Student: The target is the bacterial ethanolamine utilization protein EutM.

Target sequence: MSEALGMVETKGLVGAIEAADAMVKAANVELVGYEKIGSGLVTVLVRGDVGAIKAATDAGAAAARKVGEVVSIHVIPRPHVDVEKMLPKIK

Starting binder: DDEIEEYEAALATLRRIFRTIDRRIARLEEDGDDEEAERWRRIRASFAVLFEWLLEQLEEERRR

The predicted pose of the binder on its target:
Amino acid sequence: MSEALGMVETKGLVGAIEAADAMVKAANVELVGYEKIGSGLVTVLVRGDVGAIKAATDAGAAAARKVGEVVSIHVIPRPHVDVEKMLPKIK
Amino acid sequence: DDEIEEYEAALATLRRIFRTIDRRIARLEEDGDDEEAERWRRIRASFAVLFEWLLEQLEEERRR
């Protein structure tokens, strides 16, 4: 049983942090971490039930847009096992 | 320069978030909702890990 993965990509850390805050307030999701991909782009990663992930990413993107630019939003309902190797490690 | 400012803004954002989470935990404890309070403590810990990492990045940049 694999959890869904949600991603909100922003320009800059502030937008990513605001997205993360809104995500955890909006739904029962777990923060997996942050990925800085380059050129100032930051992706926030969350895990949880697919319904929770959809609600969280909607809320996170909305919050991030209030302080900056949201570049992309992705929901992966059943991520491949190899995706686990790429995730940042936050307890 | 731009990286220092970004780290400083991120840290300020997290300080505000910590204050909000701490108030939520206090209310949950007053209400006896210890299970939900513990969930928010775990969330706070996740943000604290990022906070510490950002402090390290900022200090490293300032030494340049």

Tutor: Every structure and binding change here is a computed prediction, not a measurement.

Student: The first step changes the binder's tyrosine 7 to arginine, arginine 16 to glutamate and leucine 54 to histidine. What happens?

Tutor: Predicted affinity decreases sharply. In the starting binder, Tyr7 rests on target Leu13, Arg16 forms a salt bridge with target Glu18, and Leu54 grazes target Leu13 and Ile17. The variant cannot be placed reliably. Glu16 may repel its former partner, but the three effects cannot be separated.

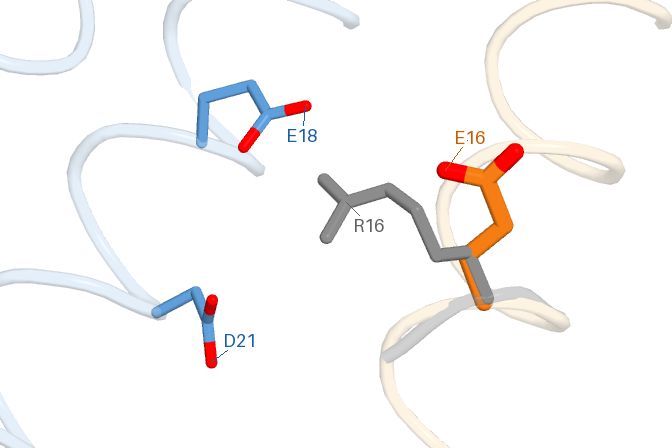
Arginine 16 to glutamate, overlaid on the earlier pose near target Glu18 and Asp21, with the old side chain gray, the new orange and target residues blue. Here and below, any dashes link polar atoms that lie close in one sampled model; some don't hold up in repeat predictions, and the text doesn't count them.

Student: What about alanine 9 to phenylalanine, threonines 13 and 20 to tyrosine, and arginine 39 to serine?

Tutor: This set is expected to hurt badly. Binder Ala9 and Thr20 only brush the target, but Thr13 lies against target Ile17 and Glu18, and Arg39 hydrogen-bonds to target Asn28 and the Ala27 backbone. No dependable complex emerges afterward. The rings may crowd the first helix's contact face, and serine is probably too short for those bonds.

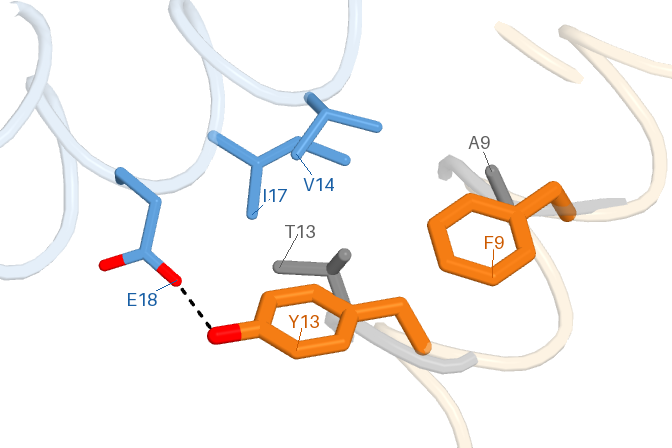
Threonine 13 to tyrosine and alanine 9 to phenylalanine, beside target Val14, Ile17 and Glu18.

Student: And threonine 13 to phenylalanine, threonine 20 to glutamine, arginine 39 to methionine and serine 46 to leucine?

Tutor: That greatly underperforms in silico, leaving the binder's position uncertain. Methionine cannot make Arg39's side-chain hydrogen bonds, and leucine adds bulk where binder Ser46 meets target Leu31. A ring at binder position 13 is again a suspect, though it never appears alone.

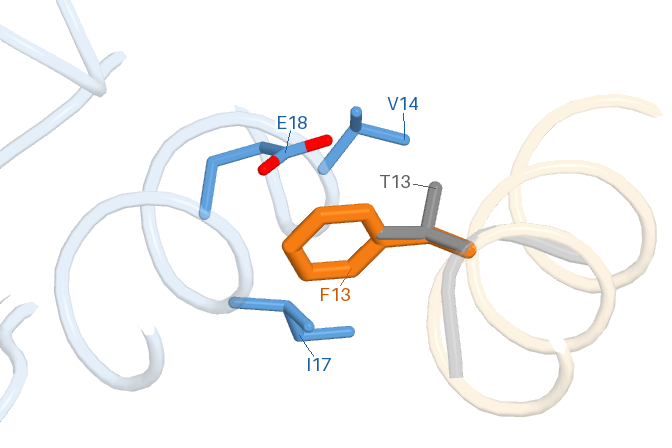
Threonine 13 to phenylalanine, overlaid on the earlier pose by target Val14, Ile17 and Glu18.

Student: What does glutamate 6 to arginine do?

Tutor: It causes a large decrease in predicted affinity. Binder Glu6 touches target Leu13 and hydrogen-bonds to its backbone, whereas the variant finds no convincing placement. A positive charge may be unwelcome near target Lys36.

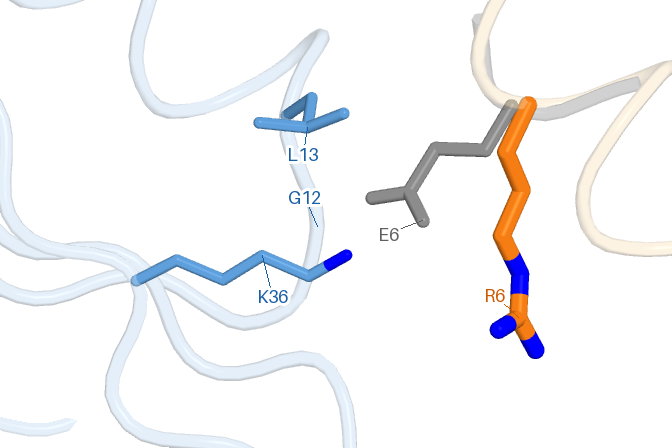
Glutamate 6 to arginine, with target Gly12, Leu13 and Lys36.

Student: Suppose we change arginine 39 to histidine, phenylalanine 47 to isoleucine and leucine 50 to valine?

Tutor: Predicted affinity falls steeply. On the binder's second helix, Phe47 covers target Ala20, Asp21 and Leu31, while Leu50 meets target Ile17 and Tyr34. Smaller side chains may underfill this largely hydrophobic patch, and Arg39's bonds are also at risk, but there is no trustworthy structure to confirm either idea.

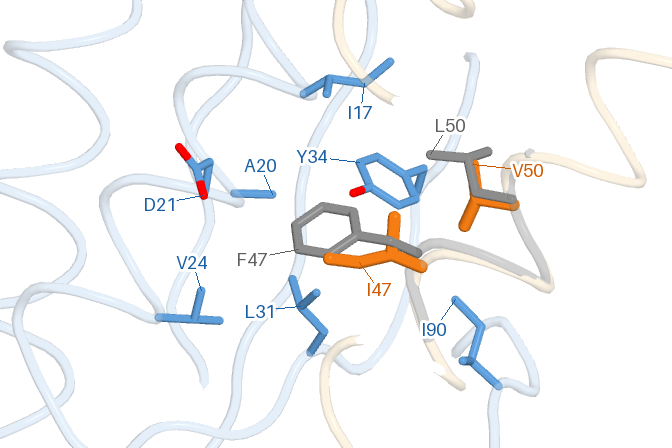
Phenylalanine 47 to isoleucine and leucine 50 to valine, overlaid on the earlier pose near target Ile17, Leu31 and Tyr34.

Student: How does phenylalanine 47 to leucine fare?

Tutor: It is expected to hurt severely, so the starting design remains the current lead. With the ring gone from beside target Ala20 and Leu31, the binder has no clear docking position. Leucine is also hydrophobic, which suggests that shape matters here.

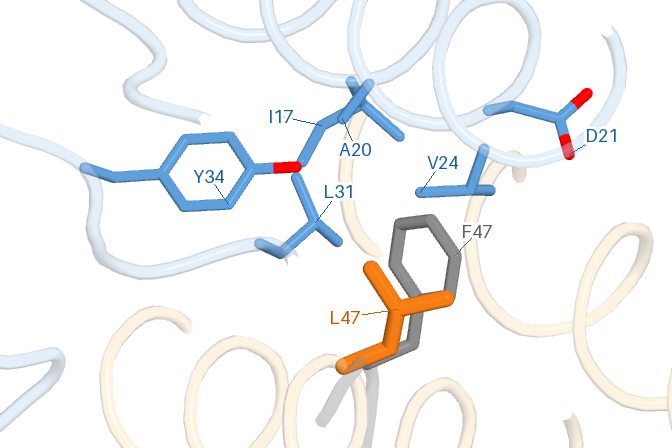
Phenylalanine 47 to leucine, among target Ala20, Asp21 and Leu31.

Student: What about threonine 20 to glutamate?

Tutor: Predicted affinity increases, and this becomes the current lead. Binder Thr20 hardly reaches target Lys25, but the longer glutamate forms a salt bridge with it. That gain apparently outweighs sitting near the negative charge of target Asp21.

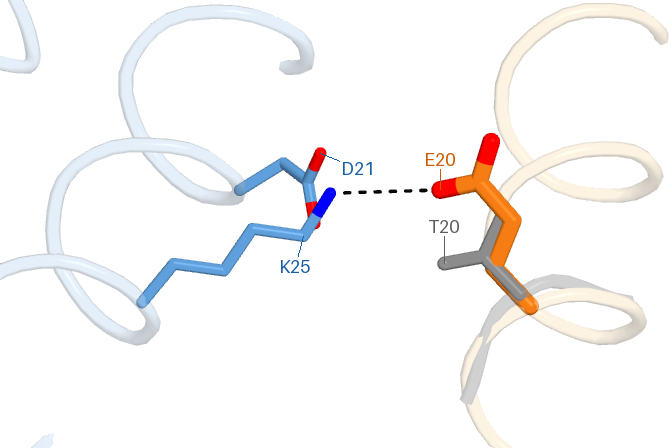
Threonine 20 to glutamate, with target Asp21 and Lys25.

Student: From there, what follows from arginine 16 to histidine, tryptophan 40 to tyrosine and phenylalanine 47 to asparagine?

Tutor: The variant underperforms in silico by a wide margin. His16 loses the salt bridge to target Glu18, Tyr40 gives up tryptophan's packing against target Val24 and Lys25, and Asn47 only skims target Asp21. Binder Arg39 also loses its bonds to target Ala27 and Asn28, so the disruption spreads beyond the substituted sites.

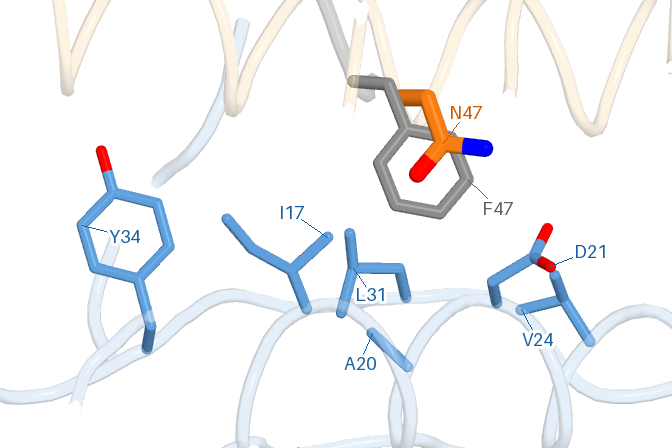
Phenylalanine 47 to asparagine, near target Ala20, Asp21 and Leu31.

Student: And isoleucine 17 to tyrosine?

Tutor: Predicted affinity drops a long way. The binder's Ile17 sits against target Asp21, and with tyrosine no reliable arrangement appears. There may be too little room for a long ring in the middle of this helix face.

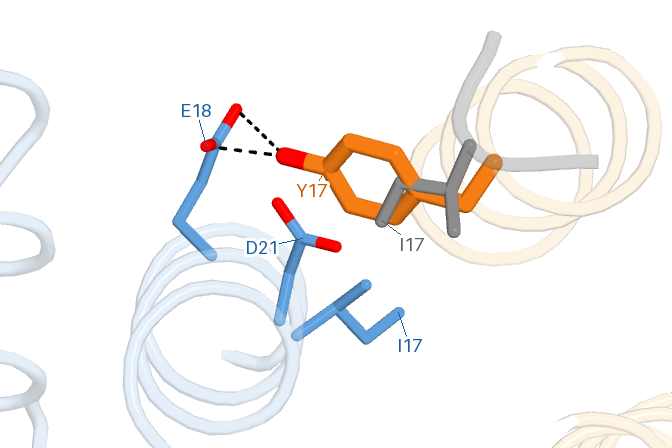
Binder isoleucine 17 to tyrosine, facing target Ile17, Glu18 and Asp21.

Student: How about threonine 13 to asparagine, leucine 14 to tyrosine and isoleucine 43 to glutamine?

Tutor: Together they are expected to hurt greatly. Binder Thr13 and Leu14 contact target Ile17, and binder Ile43 contacts target Val24; the variant's contacts cannot be read with confidence. Polar amides and a bulkier ring plausibly fit these hydrocarbon surfaces poorly, though no single substitution can be blamed.

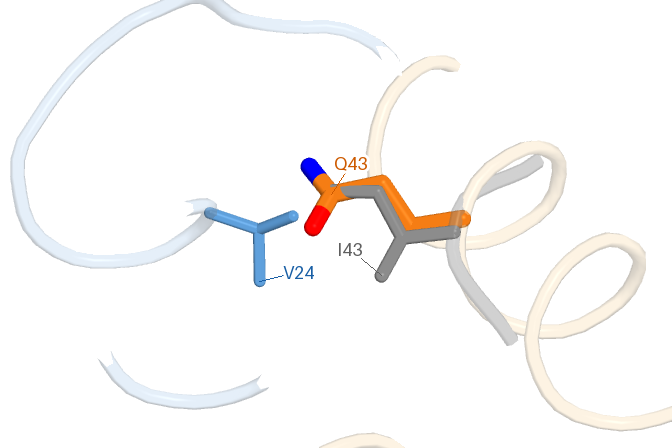
Isoleucine 43 to glutamine, overlaid on the earlier pose beside target Val24.

Student: What happens with arginine 16 to asparagine?

Tutor: Predicted affinity decreases. The salt bridge to target Glu18 disappears, and the short, neutral asparagine makes no lasting contact in its place. As a lone substitution, this supports a useful role for that charge pair.

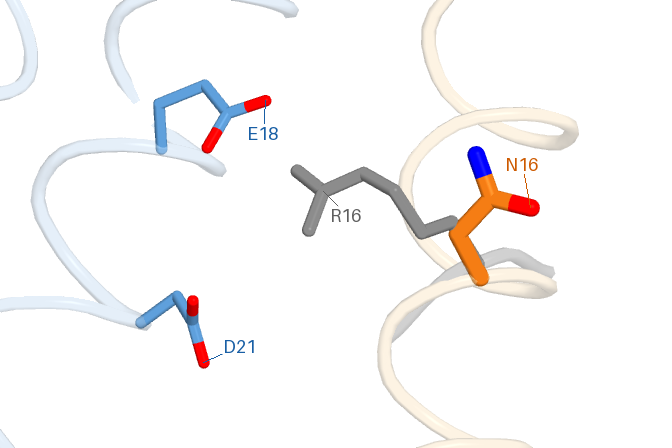
Arginine 16 to asparagine, with target Glu18 and Asp21.

Student: And glutamate 20 to tryptophan?

Tutor: Predicted affinity is about the same, so Glu20 stays. Tryptophan trades the salt bridge for packing against target Lys25 and removes the like charge near target Asp21. Reaching the lysine, which threonine scarcely does, may matter more than the type of contact.

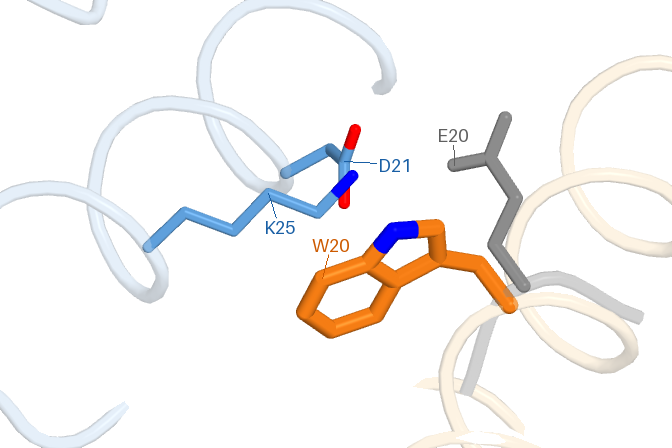
Glutamate 20 to tryptophan, beside target Asp21 and Lys25.

Student: What about threonine 13 to valine, phenylalanine 47 to histidine and tryptophan 53 to tyrosine?

Tutor: This step outperforms the current lead in silico, and all three carry forward. Val13 keeps the contact with target Ile17, though not Glu18. His47 still lies on target Leu31 and adds a hydrogen bond to target Tyr34. Tyr53 meets target Lys36, whereas tryptophan has no stable partner.

Elsewhere, binder Arg42 gains a salt bridge to target Glu30, and binder Ser46 bonds to the target's Leu31 backbone. Binder Arg39 picks up contact with that glutamate but loses its bond to target Ala27. Credit cannot be divided, although histidine preserves a flat ring that leucine, isoleucine and asparagine lack.

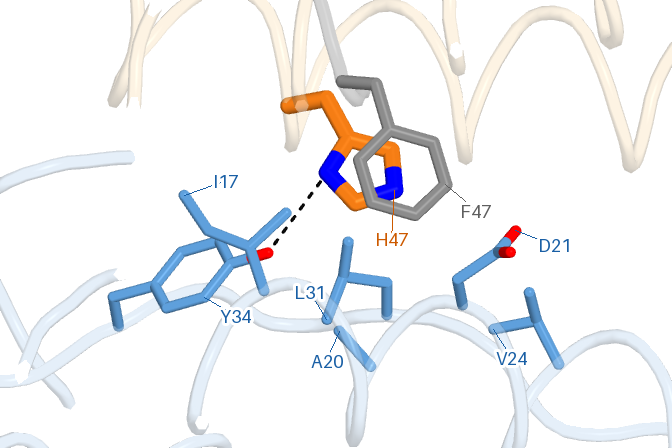
Phenylalanine 47 to histidine, among target Asp21, Leu31 and Tyr34.

Student: How does arginine 39 to histidine do by itself?

Tutor: It comes out level in silico and is not kept. Arg39 hydrogen-bonds to target Asn28 and the backbone of Val24 and Val29, while histidine bonds to target Glu30 instead. Binder Val49 loses contact with target Ile90, but binder Arg24 no longer sits near the like charge of target Lys25. These changes may offset one another.

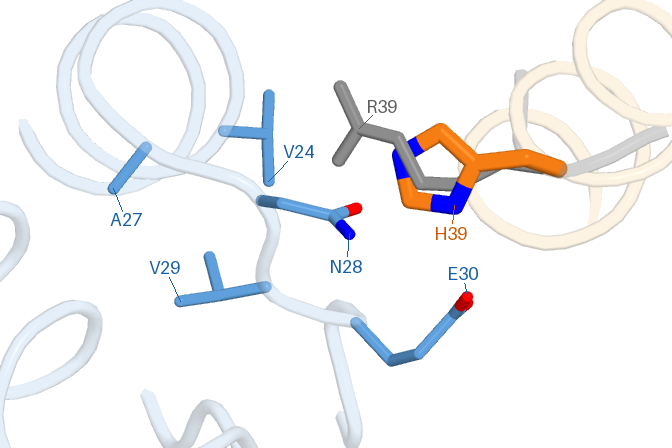
Arginine 39 to histidine, near target Val24, Asn28 and Glu30.

Student: What of the binder's glutamate 30 to arginine, glutamate 36 to asparagine, serine 46 to valine and leucine 50 to phenylalanine?

Tutor: The combination is expected to help and becomes the current lead. Phe50 retains contact with target Ile17 and Tyr34 and also reaches Leu13. Val46 stays against target Leu31 without serine's hydrogen bond. Binder Arg39 regains its bond to target Ala27 while losing packing against Asn28 and Glu30. Binder positions 30 and 36 make no persistent contact before or after. Fuller hydrophobic packing is a likely explanation, but no substitution is isolated.

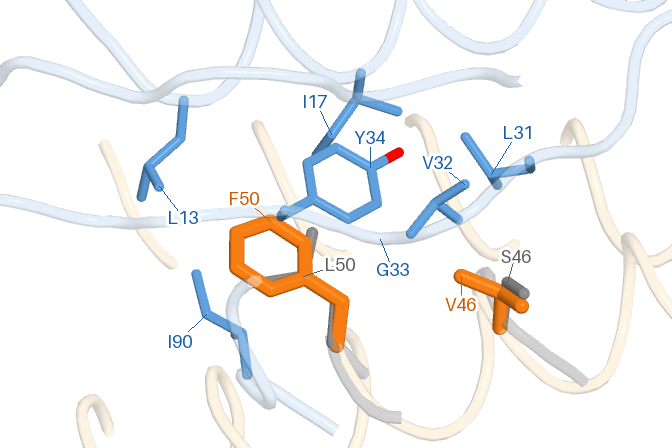
Leucine 50 to phenylalanine and serine 46 to valine, with target Leu13, Ile17, Leu31 and Tyr34.

Student: And glutamate 6 to tyrosine?

Tutor: Predicted affinity holds steady, and Glu6 remains. Tyrosine loses the backbone bond but still touches target Leu13. Meanwhile, binder Val13 gains contact with target Val14, and binder Tyr53 hydrogen-bonds to target Lys36. Glutamate thus seems replaceable, and arginine's earlier effect may reflect its charge, although the surrounding binder differs.

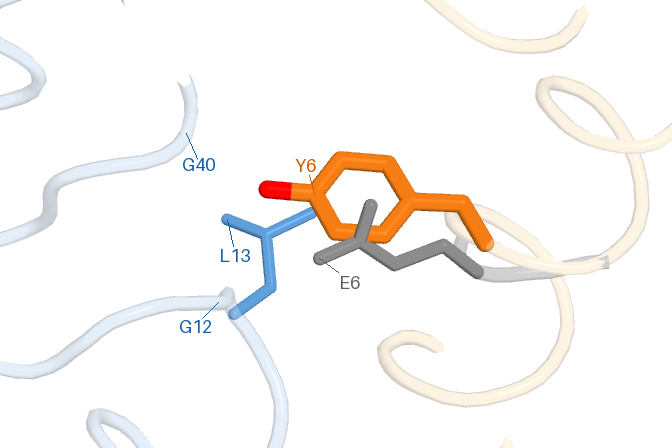
Glutamate 6 to tyrosine, near target Gly12, Leu13 and Gly40.

Student: What does aspartate 1 to serine do?

Tutor: It makes no appreciable difference in silico and is not adopted. Neither residue, at the binder's tip, keeps contact with the target.

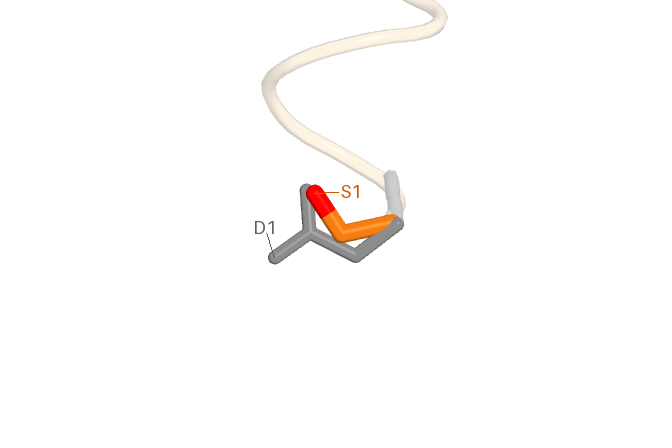
Aspartate 1 to serine, with no target residue close enough to draw.

Student: How about alanine 9 to histidine?

Tutor: Expected binding is essentially unchanged, so Ala9 stays. Histidine rests against target Val14, which alanine only grazes, yet the added contact brings no evident benefit.

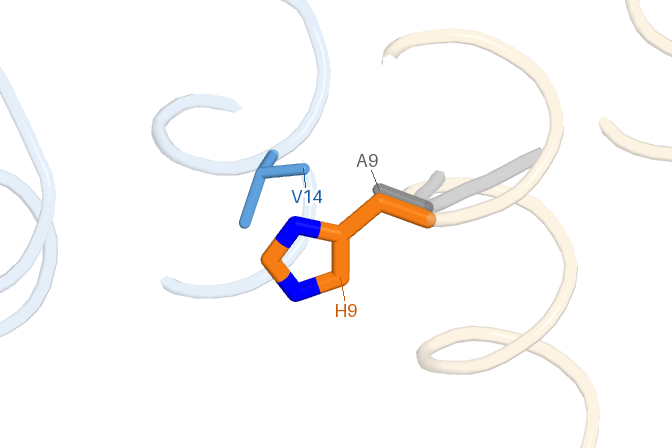
Alanine 9 to histidine, beside target Val14.

Student: Which design is best overall?

Tutor: The current lead, which far outperforms the start in silico. It carries Val13, Glu20, Arg30, Asn36, Val46, His47, Phe50 and Tyr53, and its interface is predicted with confidence.

Final binder: DDEIEEYEAALAVLRRIFREIDRRIARLERDGDDENAERWRRIRAVHAVFFEYLLEQLEEERRR

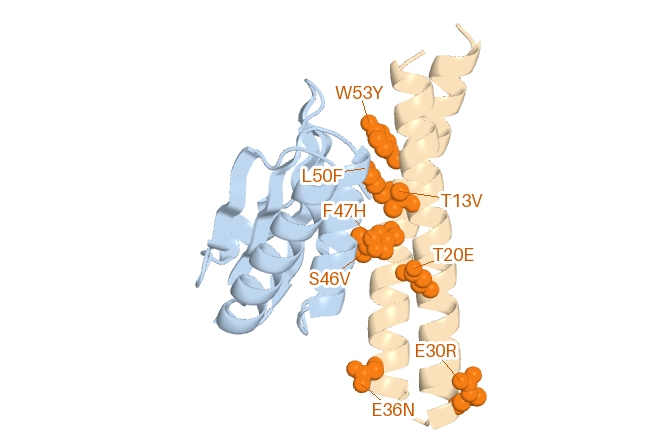
The final complex, with the target pale blue, the binder pale orange and side chains that differ from the start as orange spheres.

Student: So what does this target want from a binder?

Tutor: The predictions favor two helices covering its hydrophobic surface. Binder Tyr7, Ala10, Val13, Leu14, Phe50 and Leu54 gather around target Leu13 and Ile17. Binder Trp40 and Ile43 cover target Val24, and binder Val46 and His47 cover target Leu31, with a flat ring apparently preferred at 47.

Around that core, they favor complementary charges: binder Arg16 with target Glu18, binder Arg42 with target Glu30, and binder Glu20 with target Lys25, where tryptophan serves about equally. Binder position 39 accepts arginine or histidine for hydrogen bonding.

In the binder, they argue against arginine at 6, tyrosine at 17, leucine at 47 and losing the positive charge at 16. Less certainly, since the evidence comes from combined substitutions, they also disfavor large rings at 13 and polar amides in the hydrophobic core.